# Editing a minibinder against a DUF3037 protein

The target was a DUF3037 domain-containing protein from Bacteroidales, and the binder was an 88-residue minibinder.

Target sequence: MQESHLYEYAVLRYLPRVERDEFINVGLIMMSKRRRWIRAAVNVDAKRMSVFDNELSHGEILRQLDGVIAVAEGKPSAGPMAANPVEERFRWLTAVRSACIQTSRPHPGKTDNLDATFDRLFEELVL

Starting binder sequence: MSLGAGLYAYEDHTADQIRRVIRRALSDEDILQLFNGVVVASREVTYAELVDLVAEARAQLRRIRSRRYGYISRQLDIHLEWFRENHQ

Structure prediction before any mutation:
Amino acid sequence: MQESHLYEYAVLRYLPRVERDEFINVGLIMMSKRRRWIRAAVNVDAKRMSVFDNELSHGEILRQLDGVIAVAEGKPSAGPMAANPVEERFRWLTAVRSACIQTSRPHPGKTDNLDATFDRLFEELVL
Amino acid sequence: MSLGAGLYAYEDHTADQIRRVIRRALSDEDILQLFNGVVVASREVTYAELVDLVAEARAQLRRIRSRRYGYISRQLDIHLEWFRENHQ
């Protein structure tokens, strides 16, 4: 019997003006605790961003998203949170916060193939 | 200045600017997120100033009656040690 993997995902959001509570989807984070698996990817469409009155510059947006990826990947240069187990990194990245880069709440699921599910969710929710 | 801007927040901000942001924070998670960003990205803040910022963060966590005081306080110490080990 093929094993099914529990996962959680959250959508990365960019809020051009935090106080307006408006956002666009700019990425995906997905994690499976038991598989010690985590993956994050971003897609920032400059044309979509240009229609907003943005608090952050394009470079600042990209740097903050790069930081999200670095923590998800466990890179030592991303600070002490990057040294934590995958679930703790996921909880850190998806915590409620008052910043221009936020996430959706985590959504649970089950799959036979984590990477394939990630690719499908990224296509459906981000692209 | 946006709270919880994360990993690259506050590159050029002074300790005084960061202290003011800490004093306004109403979320214990925002305080931890802010401190993490400062530790990883700041070019202006010294270790001695970070020690003072930890004290300010602890005081603010008490003012907002954080239910996670012990955990976040420990995380602040871990971040302070990380800074000392990773900055020149």

The site on the target took in a helical face around R63 and G67, a ridge from S77 to M81, the aromatic ring of W92, and a loop from A95 to C100. The binder met it with an N-terminal loop, helix 2 and helix 4.

All structures and changes in binding were computed, not measured. Each mutant was compared with the parent sequence, meaning the best design at that point. Residues below belong to the binder unless they are marked as the target's.

## Helices 2 and 4 along the ridge

After W82V, the predicted affinity for the target was far lower. In helix 4, W82 had rested against target G79 and P80, and with valine the binder could not be placed reliably. Glycine and proline offer a shallow surface that suits a broad ring, and valine was probably too small to cover it.

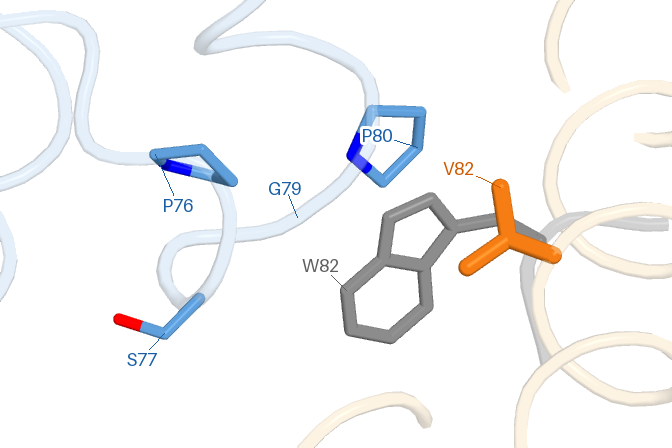
W82V laid onto the earlier pose near target S77, G79 and P80, with the old side chain gray, the new one orange and target residues blue. The close-ups each come from a single predicted structure, whose polar contacts are dashed; some don't hold up in repeat predictions, and the text doesn't count them.

V40Q on the binder sent predicted binding far below that of the parent sequence. V40 in helix 2 had touched target A78, whereas the mutant had no dependable pose. A longer, polar amide was probably a poor partner for the alanine's methyl group.

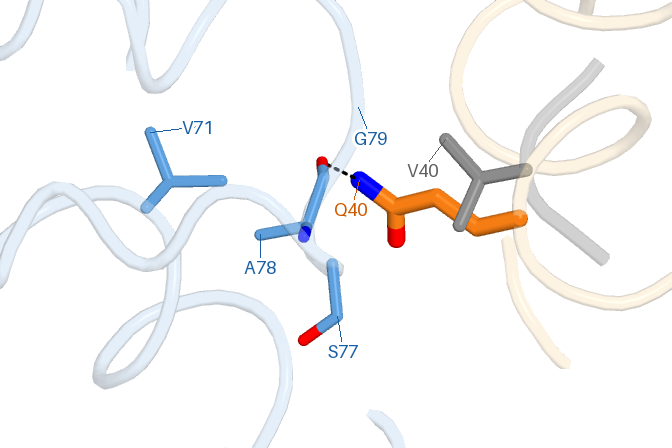
V40Q beside target S77, A78 and G79.

With L32M present, the binder's modelled hold on the target loosened. L32 in helix 2 had nestled against target M81 and W92, but methionine only grazed the tryptophan. Both side chains are hydrophobic, which suggests that leucine's branched shape mattered here.

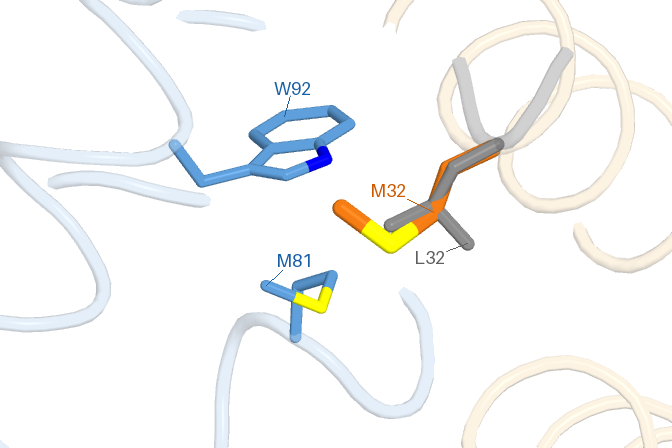
L32M with target M81 and W92.

## The N-terminal loop and the helical core

The L7A variant was expected to bind far more weakly than the parent sequence. L7 in the N-terminal loop had only brushed target V68, yet alanine left the complex without a credible pose. So faint a contact does not explain so large a loss, although the loop may have needed bulk at this position.

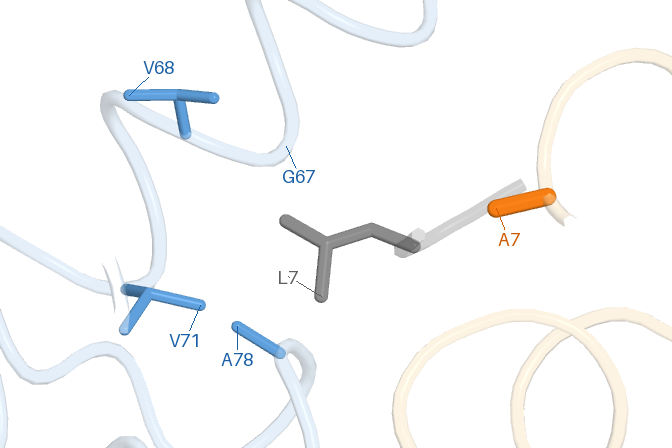
L7A laid onto the earlier pose near target G67, V68 and V71.

After Y71F, the computed affinity was lower. Y71 in helix 4 had made glancing contact with target M81, and phenylalanine made no consistent contact with the target. The edit removed only a hydroxyl, and the contacts do not show why that group mattered.

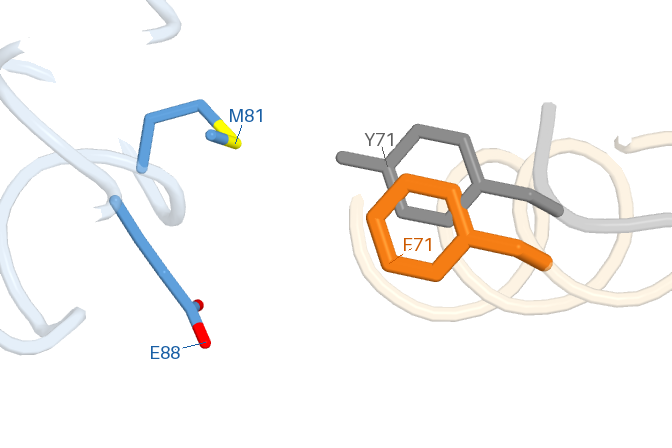
Y71F with target M81 and E88.

N36Y brought predicted binding down relative to the parent sequence. N36 in helix 2 had lain against target W92. Tyrosine kept that contact, reached target A78 and hydrogen-bonded to its backbone. The added contacts do not account for the decline, but fitting a large ring here may have carried a cost.

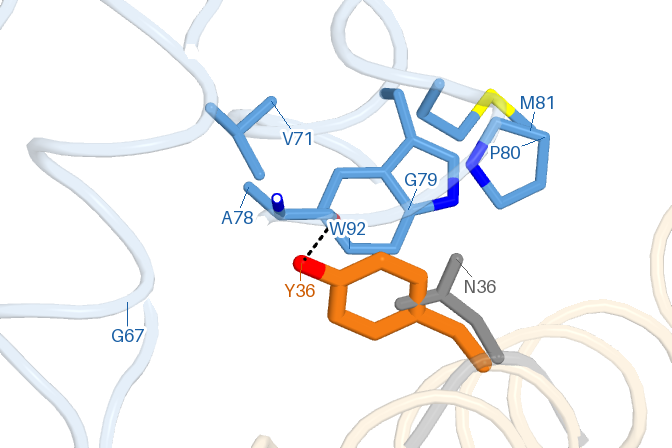
N36Y among target A78, M81 and W92.

With Y8Q in place, the binder's hold was predicted to loosen sharply. Y8 in the loop had covered target R63 and G67, and the mutant gave no trustworthy pose. An aromatic ring can lie along an arginine and over the flat spot that glycine leaves on a helix, a fit that glutamine probably could not reproduce.

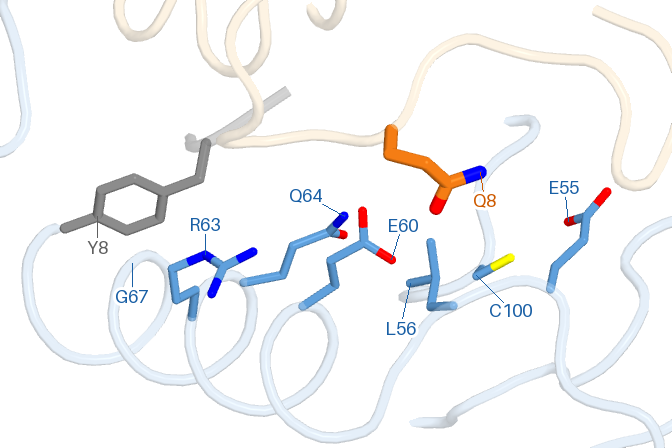
Y8Q laid onto the earlier pose near target R63, Q64 and G67.

The A5N variant was expected to bind about as well as the parent sequence. A5 in the loop had skimmed target Q64 and A99. Asparagine formed a hydrogen bond to target E55, while L32 lost its packing against target W92. Gain and loss may have cancelled, and the starting design remained the parent sequence.

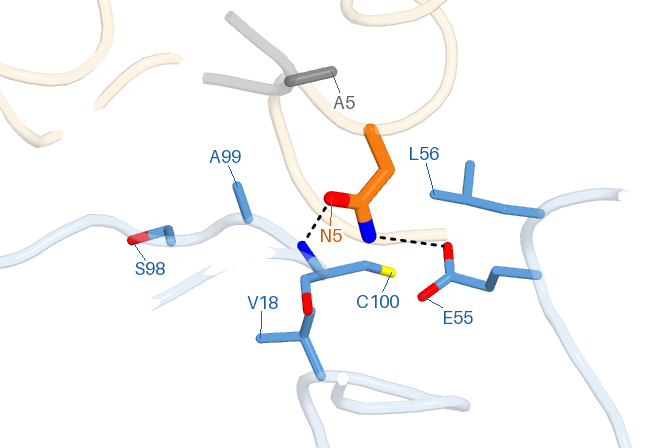
A5N near target E55, S98 and A99, with the old binder laid onto the new pose.

## The helices against target W92, the ridge and the target loop

After Q33F, the predicted affinity was higher, and the edit was carried forward. Q33 in helix 2 had leaned on target W92 and hydrogen-bonded to its backbone. Phenylalanine gave up that bond but packed against target W92, R97 and A99, so wider nonpolar coverage apparently outweighed the polar interaction. The pose also shifted, which may have contributed: L7 reached target C100, Y10 met target G67, and the A9 backbone bonded to target Q64.

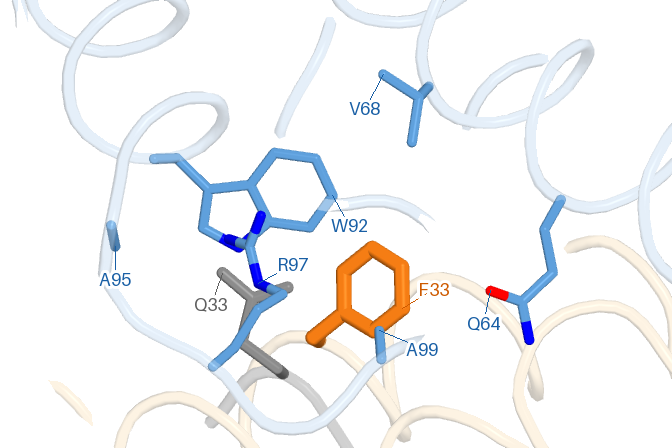
Q33F among target W92, R97 and A99.

W82H took predicted binding far below that of the new parent sequence. W82 had by then spanned target S77, G79 and P80, and with histidine no reliable pose emerged. Since a smaller aromatic ring fared badly just as valine had, the ridge seemed to call for tryptophan's large hydrophobic face.

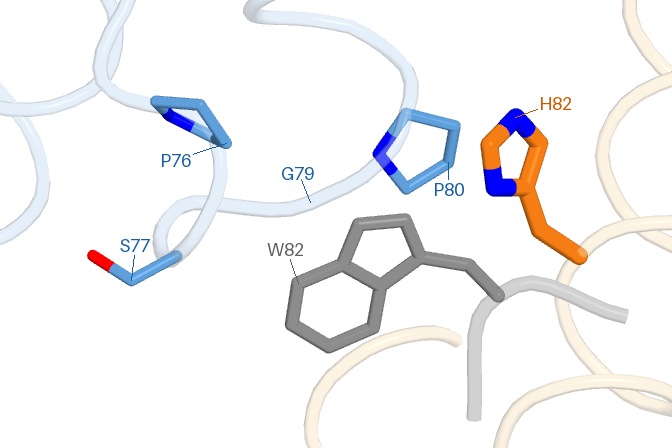
W82H beside target S77, G79 and P80.

With E29L present, the modelled hold loosened. E29 in helix 2 had contacted target A95 and formed a salt bridge with target R97. Leucine, which cannot pair with a charge, scarcely reached target A95 and V96. The binder shifted, separating L7 from target L56 and C100 and breaking the bond between A9 and target Q64. The salt bridge probably helped to set the pose.

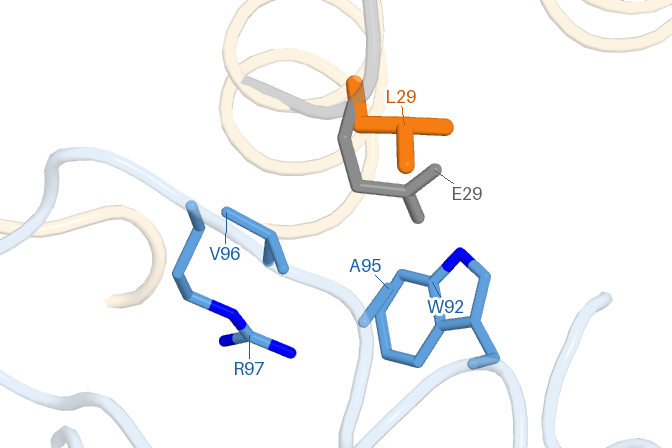
E29L near target A95, V96 and R97.

The V40I variant was expected to bind more weakly than the parent sequence. Isoleucine kept valine's contact with target A78 and added target G79. However, N36 lost the hydrogen bond it now made to the target A78 backbone, along with its contact with target M81, and A9 lost its bond to target Q64. Together with V40Q, this suggested little room for anything larger than valine.

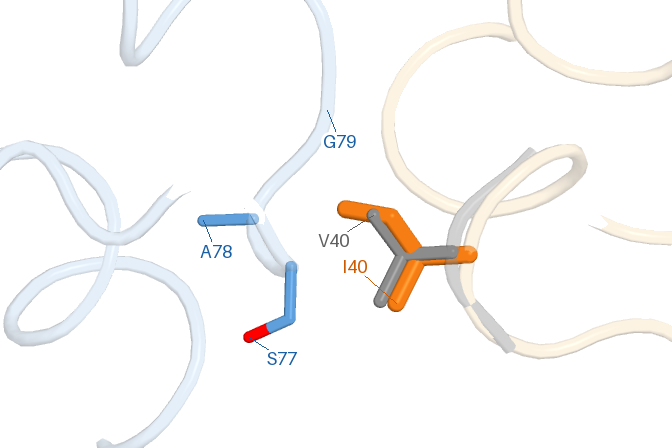
V40I with target S77, A78 and G79.

After H79F, the computed affinity was lower. H79 in helix 4 had sat against target P80 and M81, and phenylalanine retained only the proline. In the shifted pose Y8 gained target A99, but L7 left target L56 and C100, and the A9 bond broke. The smaller, polar histidine ring apparently fitted this part of the ridge better.

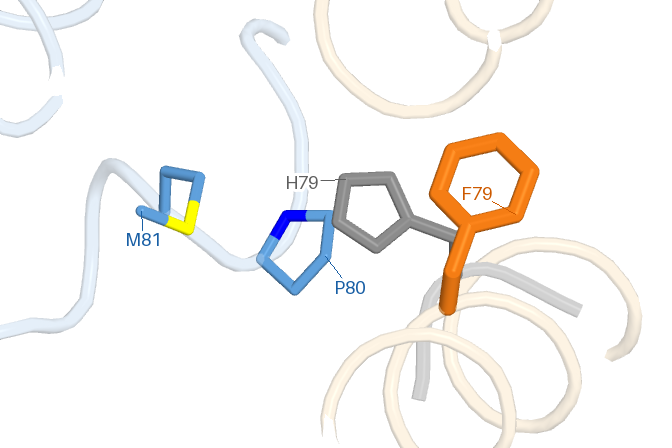
H79F beside target P80 and M81.

D30Q moved predicted binding down from the parent sequence. D30 in helix 2 had tucked against target R97 and S98, hydrogen-bonding to the serine's backbone and side chain. Glutamine merely grazed target V96, probably being ill-suited in length and charge to that arrangement. As the binder moved, L7 met target G67, Y8 met target R63 and E29 paired with target R91, but the earlier L7 packing and the A9 bond were lost.

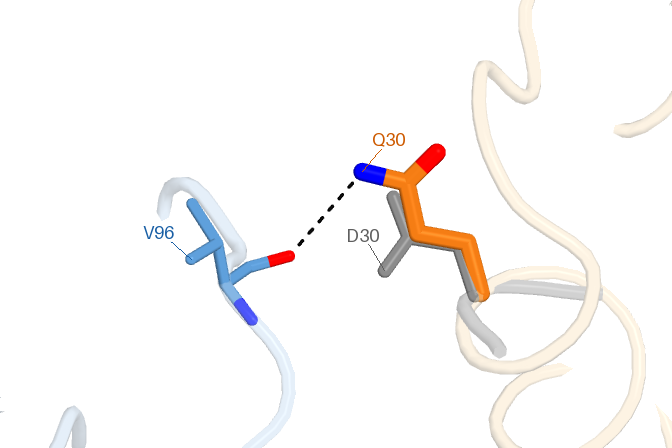
D30Q near target V96, with the old binder laid onto the new pose.

With N36Q in place, the binder's hold was predicted to loosen. Glutamine preserved the bond to the target A78 backbone and the contact with target W92, but lost target M81. The pose shifted, again at the expense of the L7 packing and the A9 bond. As with tyrosine, a longer side chain seemed to fit less well than asparagine.

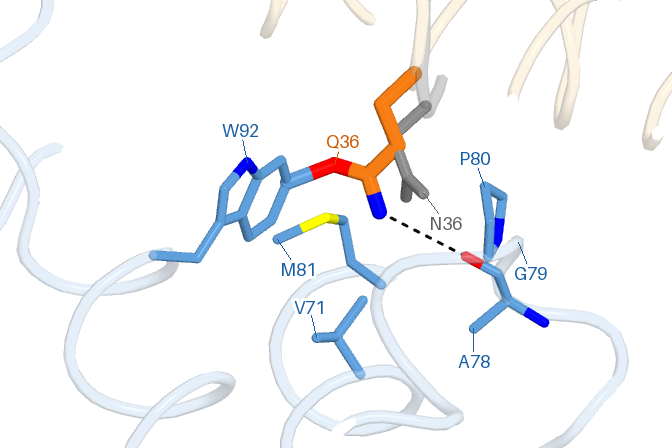
N36Q among target A78, M81 and W92.

The D30N variant was expected to bind far more weakly than the parent sequence. Asparagine kept only the bond to the target S98 backbone, losing the bond to the serine's hydroxyl and the packing against target R97 and S98. The L7 packing and the A9 bond went too. Asparagine is nearly the same shape as aspartate, so the carboxylate itself probably mattered. The contacts do not explain why this loss was larger than that of D30Q.

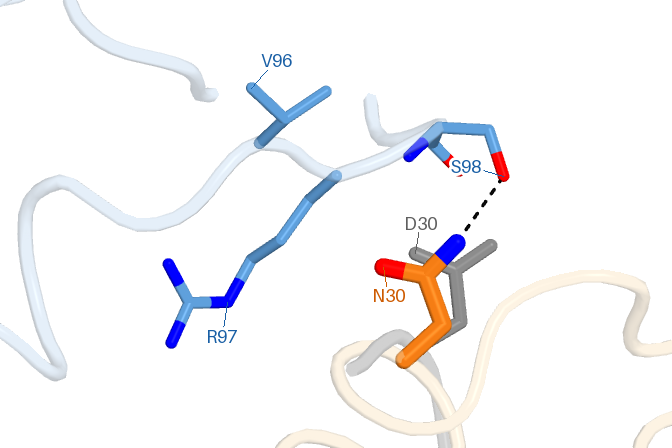
D30N with target V96, R97 and S98.

## The N-terminal loop between the target's helix and loop

After L7Y, the predicted affinity was higher, and the edit joined Q33F in the parent sequence. L7 had touched target L56 and C100, with its backbone bonded to target Q64. Tyrosine kept that packing and extended it to target V18, S98 and A99. Its hydroxyl bonded to the backbone at target L15 and V18, and its own backbone paired with that of target S98. F33 also gained contact with target Q64. A large ring with a polar tip appeared to suit this mix of nonpolar side chains and exposed backbone.

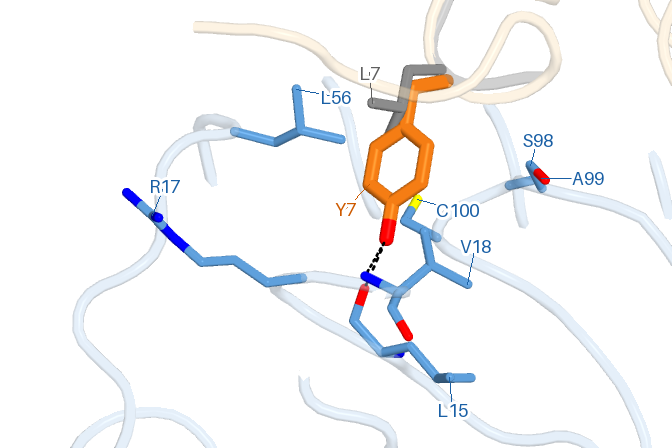
L7Y among target L15, V18, L56, S98 and C100.

A5L raised predicted binding above that of the parent sequence and was kept. Alanine had only brushed target S98, whereas leucine settled against target S98 and A99. The pose shifted, so that S2 bonded to target E55 and Y7 moved onto target Q64 and G67. In exchange, Y7 lost its bond to target L15, and the G6 backbone lost its bonds to target Q64 and S98. Added nonpolar reach probably helped, given that polar asparagine had made little difference in the starting design.

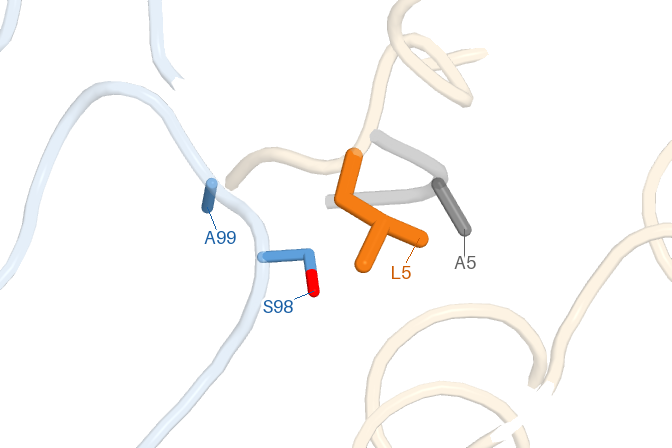
A5L beside target S98 and A99.

With Y7M present, the modelled hold loosened greatly. Y7 had lain across target Q64, G67 and V68, while methionine touched target V68 and W92. I78 gained target P80, but Y8 lost target R63 and Q75 lost target M81. A flexible chain probably could not brace the loop against the target's helix as the ring had.

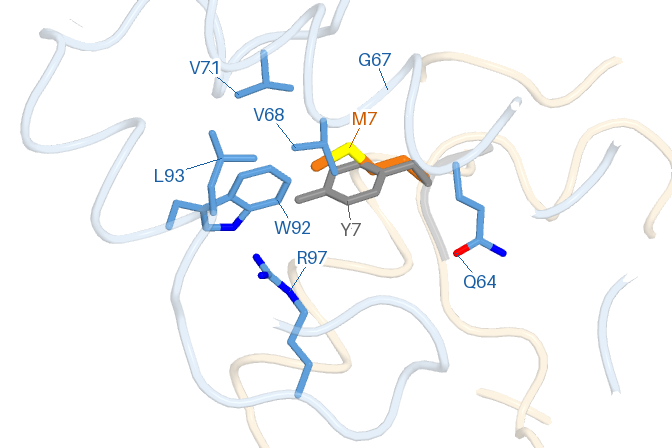
Y7M among target Q64, G67, V68 and W92.

## The whole interface

The best design carried A5L, L7Y and Q33F. It was predicted to bind far better than the starting design, and its interface was modelled with confidence.

Final binder sequence: MSLGLGYYAYEDHTADQIRRVIRRALSDEDILFLFNGVVVASREVTYAELVDLVAEARAQLRRIRSRRYGYISRQLDIHLEWFRENHQ

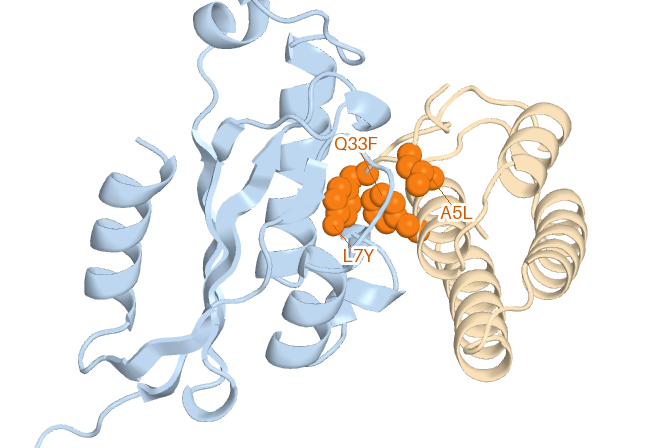
The final complex, with the target pale blue, the binder pale orange and the side chains changed by A5L, L7Y and Q33F as orange spheres.

The predictions favored broad aromatic side chains at the main anchors: tyrosines at positions 7 and 8 on the helix around target G67, phenylalanine at 33 against target W92 and R97, and tryptophan at 82 over target G79 and P80. Leucine was preferred at 5, beside target S98 and A99, and at 32, beside target W92. The target loop was also best served by acidic partners, with E29 pairing with target R97 and D30 hydrogen-bonding to target S98.

Along the ridge, the predictions favored keeping N36, V40 and H79, where every larger replacement tried did worse, even those that added contacts. They also weighed against removing the Y71 hydroxyl, neutralizing either acid, or putting methionine at 7 or 32. The steepest predicted losses came from smaller side chains at 7, 8 and 82, glutamine at 40 and asparagine at 30.